Designing a minibinder against a Cytophagales sorting domain protein

The target is a secretion system C-terminal sorting domain-containing protein from a Cytophagales bacterium, possibly just one domain of it. Its binding site spans several strands and loops, with hydrophobic side chains alongside polar and acidic ones.

Target sequence: MGPCGSNGSARGIHFEEFAEDLQFTLFPNPAHDLVSLEIANPTSAAYTLTIMGMDGRTIETVVVNASEGSARVQQSISLQALSPGLYFINVTSGKQTLSQMVVKE

Starting binder, 94 residues: SERIRRSLRRVLRLLEEELRNTDEPNAANNIRQLIQEIRILLDRPEYEEALPVMARFLSRSKRRILRHVFRKAPDISPEFIEIFFGPGSLFNDQ

The predicted pose of the binder on its target:
Amino acid sequence: MGPCGSNGSARGIHFEEFAEDLQFTLFPNPAHDLVSLEIANPTSAAYTLTIMGMDGRTIETVVVNASEGSARVQQSISLQALSPGLYFINVTSGKQTLSQMVVKE
Amino acid sequence: SERIRRSLRRVLRLLEEELRNTDEPNAANNIRQLIQEIRILLDRPEYEEALPVMARFLSRSKRRILRHVFRKAPDISPEFIEIFFGPGSLFNDQ
């Protein structure tokens, strides 16, 4: 940011490789009984979703297939059987695994 | 404990500032996700257990954003930085 001489908005984000990481969104968060997972522009034929507790235990695993020609993957995940609390949703594609927190209310 | 929570609040404010200055959509989305997760941590007593798990699974993009933020704020505790980057210099993990 410093020596750029501009407001720095676009140049304040130095590394333009952000689009290479697997990205997914969860909504709503916090959630009651249902959270939606979305992957825009999927690059894999399948994704493995894991609900993980704070103790690192896998609670549930779901495989989601990306339909040919789909611009996105969208999957509803039921939290109905879970007690209120903090959980992690892990998404695995190939060797990459990424995680986000979700709060069950 | 209080040092970690104070560091979380400091990082949250810095991420909110970065979001206002970010035009690139993927970077903005990553910053929003980090903000949301830190707010969750600040609202929950189990944040010390959750923080290492969050750090272990951070994407490369989110790590770069946090490195940028940590470089701007020398008052963030070394203990907090170490959770994300381990012992050592912020410059060694580029």

At the start, binder helices 2 and 3 and the loop between them cover target Met54, Leu86, Phe88, Met101 and Val103, while helix 4 meets target Asp21. All structures and outcomes here are computed, and none is measured. Each round makes substitutions in the parent sequence, meaning the best binder so far.

1. Glutamine goes in place of Asn21, a helix 1 residue with no lasting target contact. Is this variant worse at binding than the parent sequence? Prediction: No, it is about equivalent. Glutamine also makes no lasting contact, which probably explains why the longer amide matters little. The parent sequence stays.

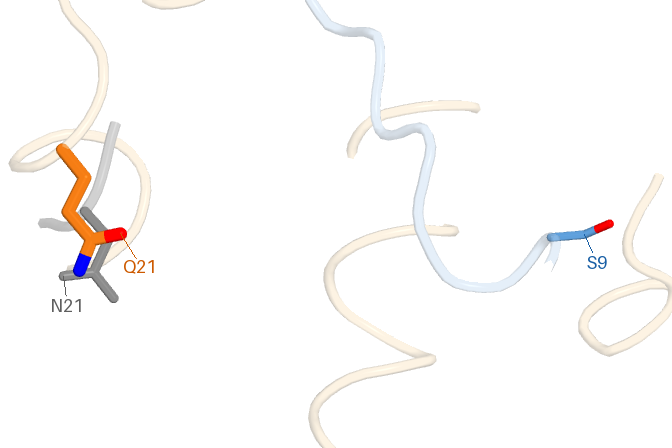
Glutamine (orange) in place of binder Asn21 (gray), with target Ser9 (blue). These views use one predicted model apiece and draw its polar contacts as dashes; the text counts only contacts that most of the models share.

2. Glutamate goes in place of Ala50, which touches target Met54 from helix 3, and lysine in place of Arg60 in helix 4, whose backbone hydrogen-bonds to target Asp21. Has binding improved over the parent sequence? Prediction: No, it has declined. Glu50 still meets target Met54, but Lys60 disengages. Binder Tyr47 gains target Leu86, while binder Leu41 and Glu46 lose target Met101 and Met54, respectively. Neither substitution can be blamed alone, and both are dropped.

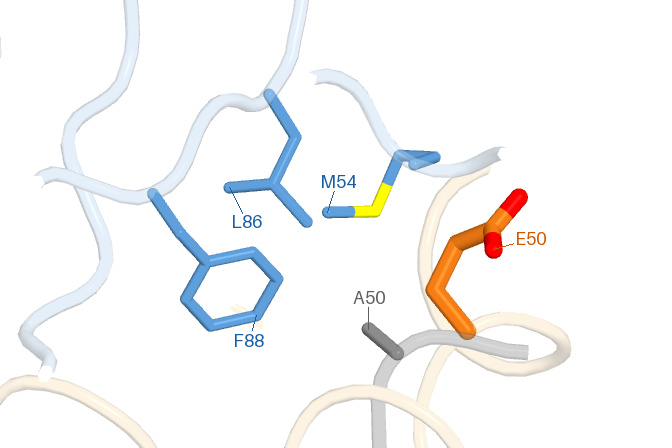
Glutamate in place of binder Ala50, with target Met54, Leu86 and Phe88.

3. At the same positions, lysine goes in place of Ala50 and isoleucine in place of Arg60. Does binding get worse or better? Prediction: Worse, most likely. Lys50 stays against target Met54, but Ile60 lacks the bond to target Asp21. The binder shifts, gaining packing against target Gln23 and Gln100 while its Glu46 leaves target Met54. A long side chain may fit poorly at position 50, though this pair alone cannot show that.

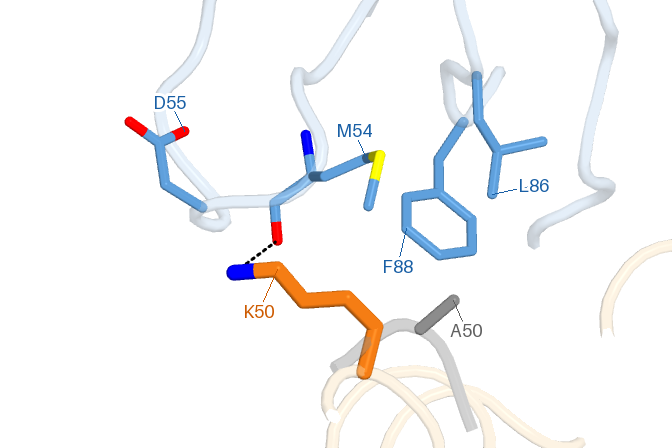
Lysine in place of binder Ala50, with target Met54, Asp55, Leu86 and Phe88.

4. Arginine alone goes in place of Ala50, beside target Met54. Is this variant worse at binding than the parent sequence? Prediction: Yes, it is worse. Arg50 keeps that contact, but the binder shifts. It gains packing against target Ile13, Gln23 and Gln100, while its Glu46 loses target Met54 and its own Met54 loses target Met101. This hydrophobic spot seems to suit a small side chain better than a long, charged one, and alanine stays.

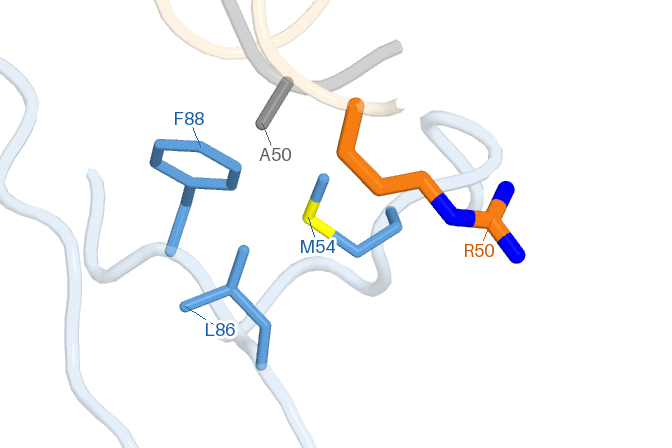
Arginine in place of binder Ala50, with target Met54, Leu86 and Phe88.

5. Isoleucine alone goes in place of Arg60, whose backbone bonds to target Asp21. Has binding improved over the parent sequence? Prediction: No, it is on a par. Ile60 only grazes target Asp21, so that hydrogen bond appears dispensable. This also points to Lys50 as the likely liability in round 3. Arg60 is retained.

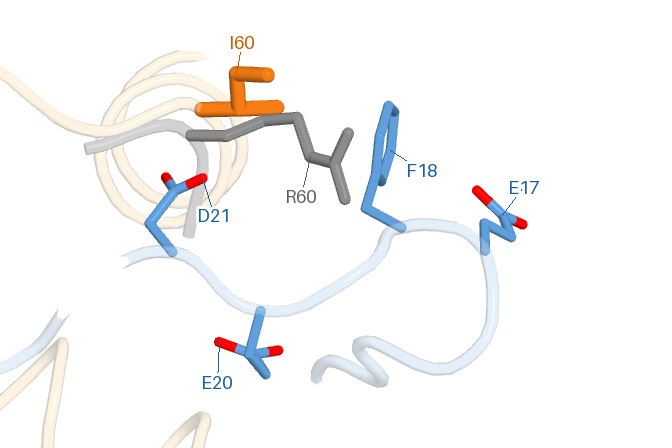
Isoleucine in place of binder Arg60, with target Glu17, Phe18, Glu20 and Asp21.

6. Glutamine goes in place of Arg44, a loop residue lying against target Gly85 and Leu86. Does binding get worse or better? Prediction: Worse, most likely. Gln44 keeps only target Leu86. Binder Glu37 loses its hydrogen bond to the backbone of target Met101, although binder Ile65 gains target Ile13. Arginine, which stays, may cover this part of the site better because of its longer reach.

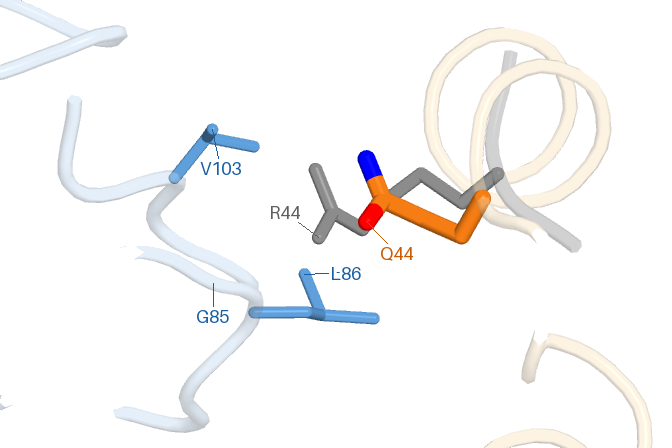
Glutamine in place of binder Arg44, with target Gly85, Leu86 and Val103.

7. Leucine goes in place of Gln36, which brushes target Asn29 from helix 2, and isoleucine in place of binder Met54, which meets target Met101 from helix 3. Is this variant worse at binding than the parent sequence? Prediction: No, it is about equivalent. Leu36 settles against target Asn29, and Ile54 reaches target Phe88 as well as Met101. As the binder shifts, its Arg44 forms a salt bridge with target Glu105 and its Tyr47 meets target Gly85 and Leu86, but its Leu41, Glu46 and Ser59 lose packing. Gains and losses may cancel, and neither substitution is kept.

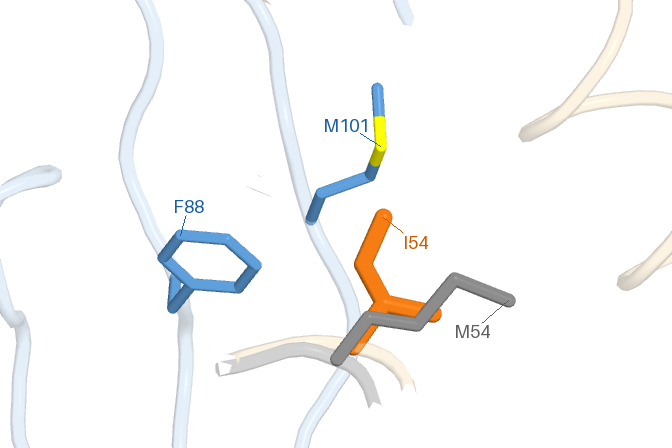
Isoleucine in place of binder Met54, with target Phe88 and Met101.

8. Aspartate goes in place of Glu46, a loop residue resting against target Met54 and Leu86. Has binding improved over the parent sequence? Prediction: No, it has declined. Asp46 holds neither contact. The charge is unchanged, so the likely cause is the missing methylene group, which helps glutamate reach these hydrophobic side chains. Glutamate stays.

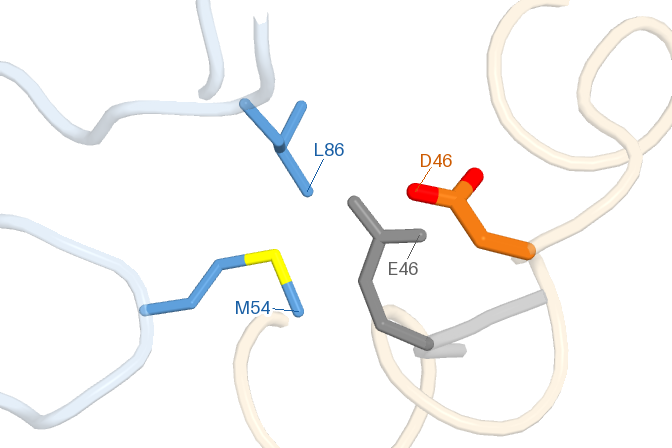
Aspartate in place of binder Glu46, with target Met54 and Leu86.

9. Aspartate goes in place of Ser61 in helix 4, which hydrogen-bonds to target Asp21 through both backbone and side chain. Does binding get worse or better? Prediction: Most likely neither. Asp61 trades those bonds for packing against target Phe18 and Glu20, close to the latter's negative charge. The backbone of binder Arg60 gains a bond to target Glu20. The new contacts may offset the losses and repulsion, and serine remains.

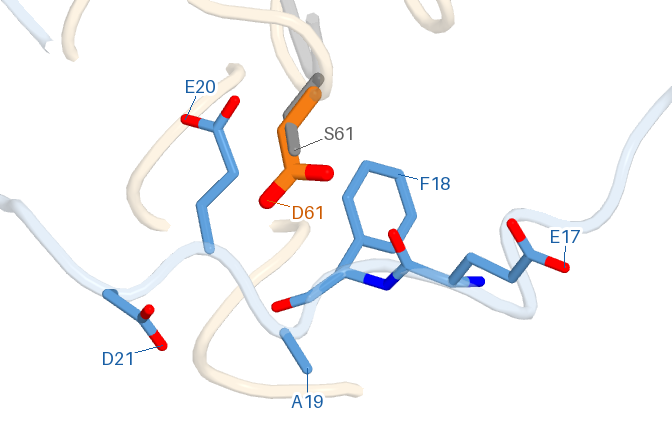
Aspartate in place of binder Ser61, with target Phe18, Glu20 and Asp21.

10. Methionine goes in place of Ile40, which contacts target Met101 and Val103 from helix 2, and lysine in place of Ser59, a loop residue against target Asp21 and Leu98. Is this variant worse at binding than the parent sequence? Prediction: Yes, far worse. Met40 adds target Asn29, and Lys59 keeps only target Leu98. Binder Gln33 and Glu37 lose their hydrogen bonds to the target. The longer methionine may unsettle helix 2, but its effect cannot be separated from the lysine's. Both are dropped.

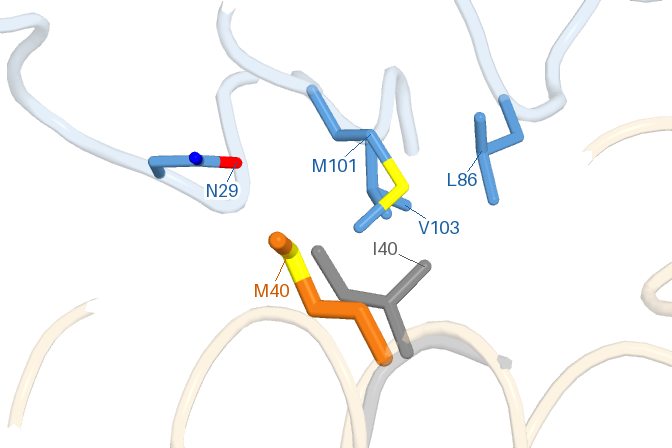
Methionine in place of binder Ile40, with target Asn29, Leu86, Met101 and Val103.

11. Tryptophan goes in place of binder Met54, which touches target Met101. Has binding improved over the parent sequence? Prediction: Yes, it has improved, and this variant becomes the parent sequence. Trp54 spans target Phe88 and Met101. Binder Arg44 pairs with target Glu105 and binder Tyr47 meets target Met54 and Gly85, while binder Glu46 and Ser59 lose some packing. Isoleucine reaches the same partners in round 7 without a net gain, so the broad aromatic ring may fill this hydrophobic surface more completely.

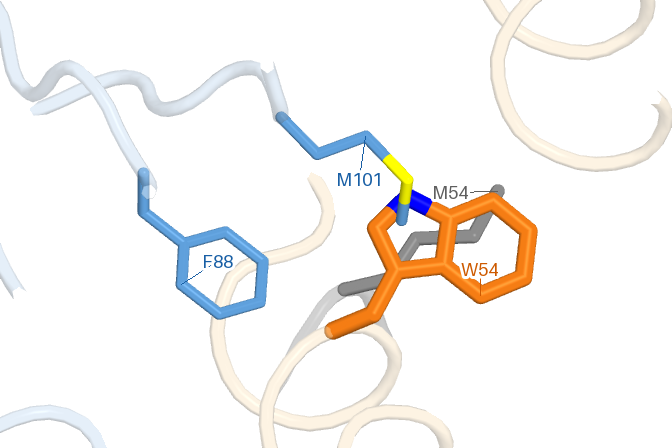
Tryptophan in place of binder Met54, with target Phe88 and Met101.

12. Methionine goes in place of Glu24, a loop residue that skims target Phe18, and serine in place of Ala27, which rests against that ring from helix 2. Does binding get worse or better? Prediction: Most likely neither. Both new residues make only faint contact around target Ile13 and Phe15, while binder Arg64 and Ile65 pick up target Phe18 and Phe15, respectively. Helix 4 may be compensating. Neither substitution is kept.

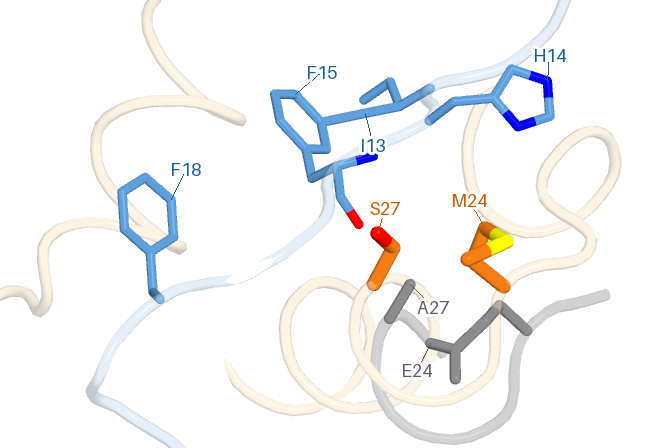
Serine in place of binder Ala27 and methionine in place of Glu24, with target Ile13, His14, Phe15 and Phe18.

13. Valine goes in place of Arg64 in helix 4, which lies against target Phe15 and forms a salt bridge with target Glu17. Is this variant worse at binding than the parent sequence? Prediction: No, it is about equivalent. Val64 disengages, binder Glu37 loses its hydrogen bond, and binder Arg44 leaves target Val103 and Glu105. New packing by binder Ile40, Ala50 and Val53 may compensate, and exposed salt bridges often contribute little. Arginine stays.

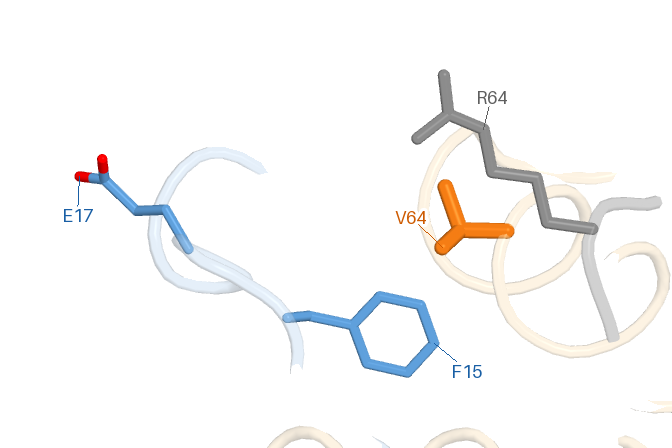
Valine in place of binder Arg64, with target Phe15 and Glu17.

14. Arginine goes in place of Asn30, which touches target Phe18 from helix 2, and leucine in place of Ala50, now against target Met54 and Leu86. Has binding improved over the parent sequence? Prediction: No, it has declined sharply. Both positions keep their partners, and Arg30 adds hydrogen bonds to target Gln23 and the backbone of target Leu22. However, binder Arg44 loses target Val103 and Glu105, and binder Tyr47 loses target Met54. Crowding at position 50 would fit the earlier rounds, although Arg30 may share the blame. Both are dropped.

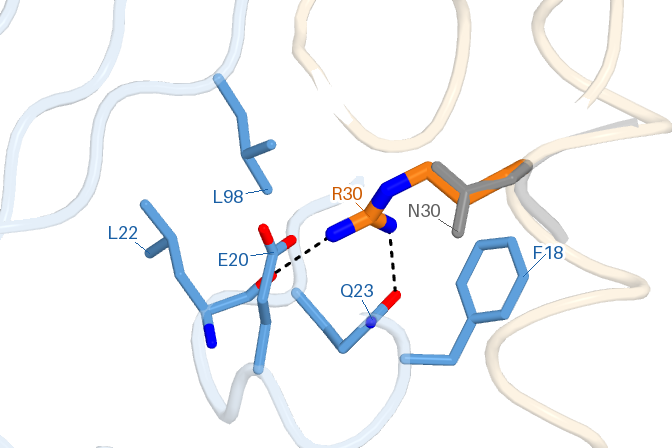
Arginine in place of binder Asn30, with target Phe18, Leu22 and Gln23.

15. In helix 2, asparagine goes in place of Gln33 and aspartate in place of Glu37. Gln33 hydrogen-bonds to target Gln100 and the backbone of target Phe24, while Glu37 rests against target Met101 and bonds to its backbone. Does binding get worse or better? Prediction: Better, most likely, and both substitutions join the parent sequence. Asp37 preserves the glutamate's contacts, Asn33 only brushes target Gln23 and Gln100, and binder Asn29 gains packing against target Gln23. These contacts do not readily explain the gain, and neither substitution can be credited alone.

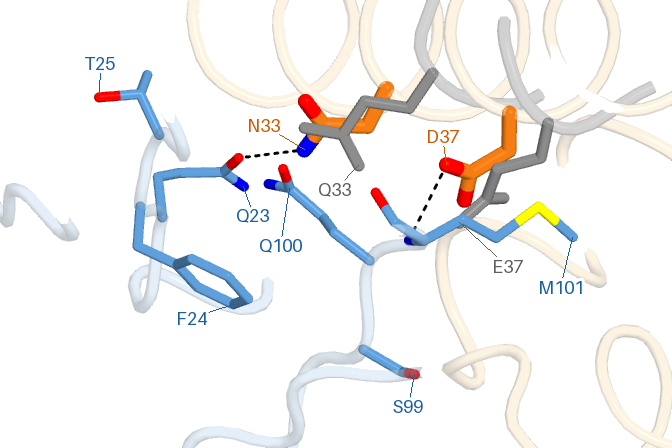
Aspartate in place of binder Glu37 and asparagine in place of Gln33, with target Gln23, Phe24, Gln100 and Met101.

16. Aspartate goes in place of Glu24, the loop residue that now grazes target Phe15. Is this variant worse at binding than the parent sequence? Prediction: No, it is about equivalent. Asp24 makes only glancing contact with target Phe15 and Phe18, suggesting a peripheral position where length matters little. Glutamate stays.

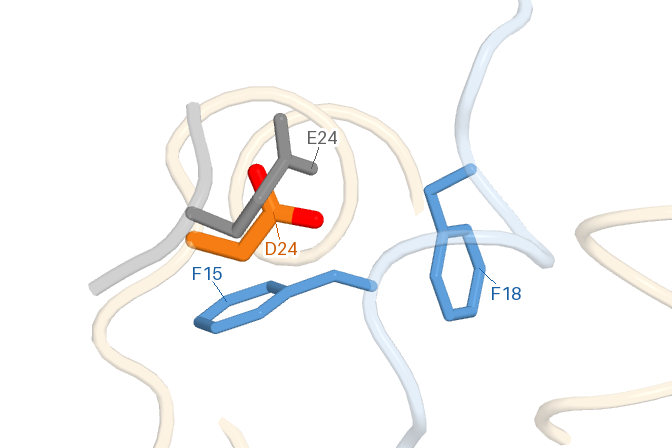
Aspartate in place of binder Glu24, with target Phe15 and Phe18.

17. Serine goes in place of Arg64, now only lightly touching target Glu17. Has binding improved over the parent sequence? Prediction: No, it is on a par. Ser64 skims target Phe18, and binder Asn30 gains a hydrogen bond to target Gln23. As with valine, the interface seems to depend little on this side chain, and the substitution is not kept.

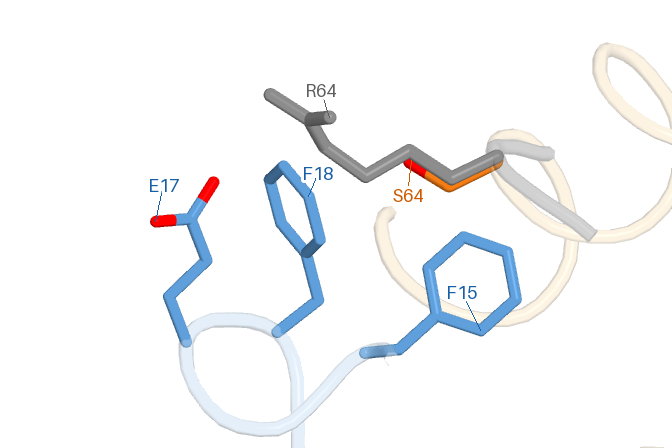
Serine in place of binder Arg64, with target Phe15, Glu17 and Phe18.

The best design comes from round 15 and is predicted to bind far better than the start. It carries tryptophan in place of Met54, asparagine in place of Gln33 and aspartate in place of Glu37, and its interface is modelled with confidence.

Final binder: SERIRRSLRRVLRLLEEELRNTDEPNAANNIRNLIQDIRILLDRPEYEEALPVWARFLSRSKRRILRHVFRKAPDISPEFIEIFFGPGSLFNDQ

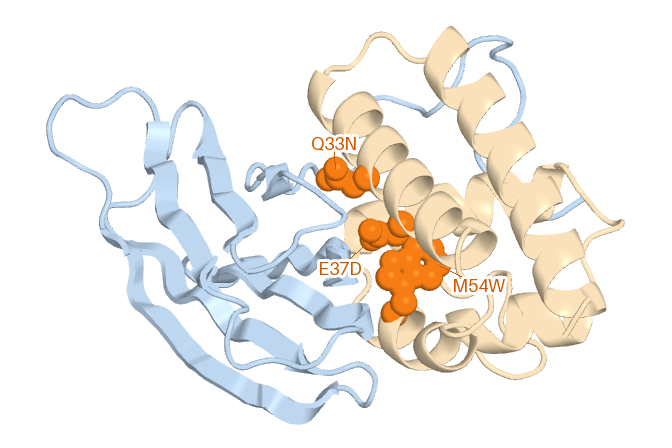
The final complex, with the target pale blue, the binder pale orange and the side chains that differ from the start as orange spheres.

The predictions favor a binder that covers the target's hydrophobic patch closely. On helix 3, that means a large aromatic residue at 54 against target Phe88 and Met101, supported by binder Val53 and Phe57, and a small alanine at 50 against target Met54. On helix 2, Ile40 and Leu41 meet target Met101, and an acidic residue at 37 bonds to its backbone, with the shorter Asn33 and Asp37 preferred as a pair. In the connecting loop, Tyr47 covers target Met54, Gly85, Leu86 and Val103, and the long Arg44 reaches target Val103 and Glu105.

The predictions disfavor bulk at binder position 50, glutamine at 44, aspartate at 46 (tried only before Trp54), and Met40 combined with Lys59. Binder positions 21, 24, 27, 60, 61 and 64 tolerate the substitutions tried without benefiting from them. Added hydrogen bonds alone are a poor guide to predicted binding here, and side chains sized to fit the hydrophobic patch appear to matter more.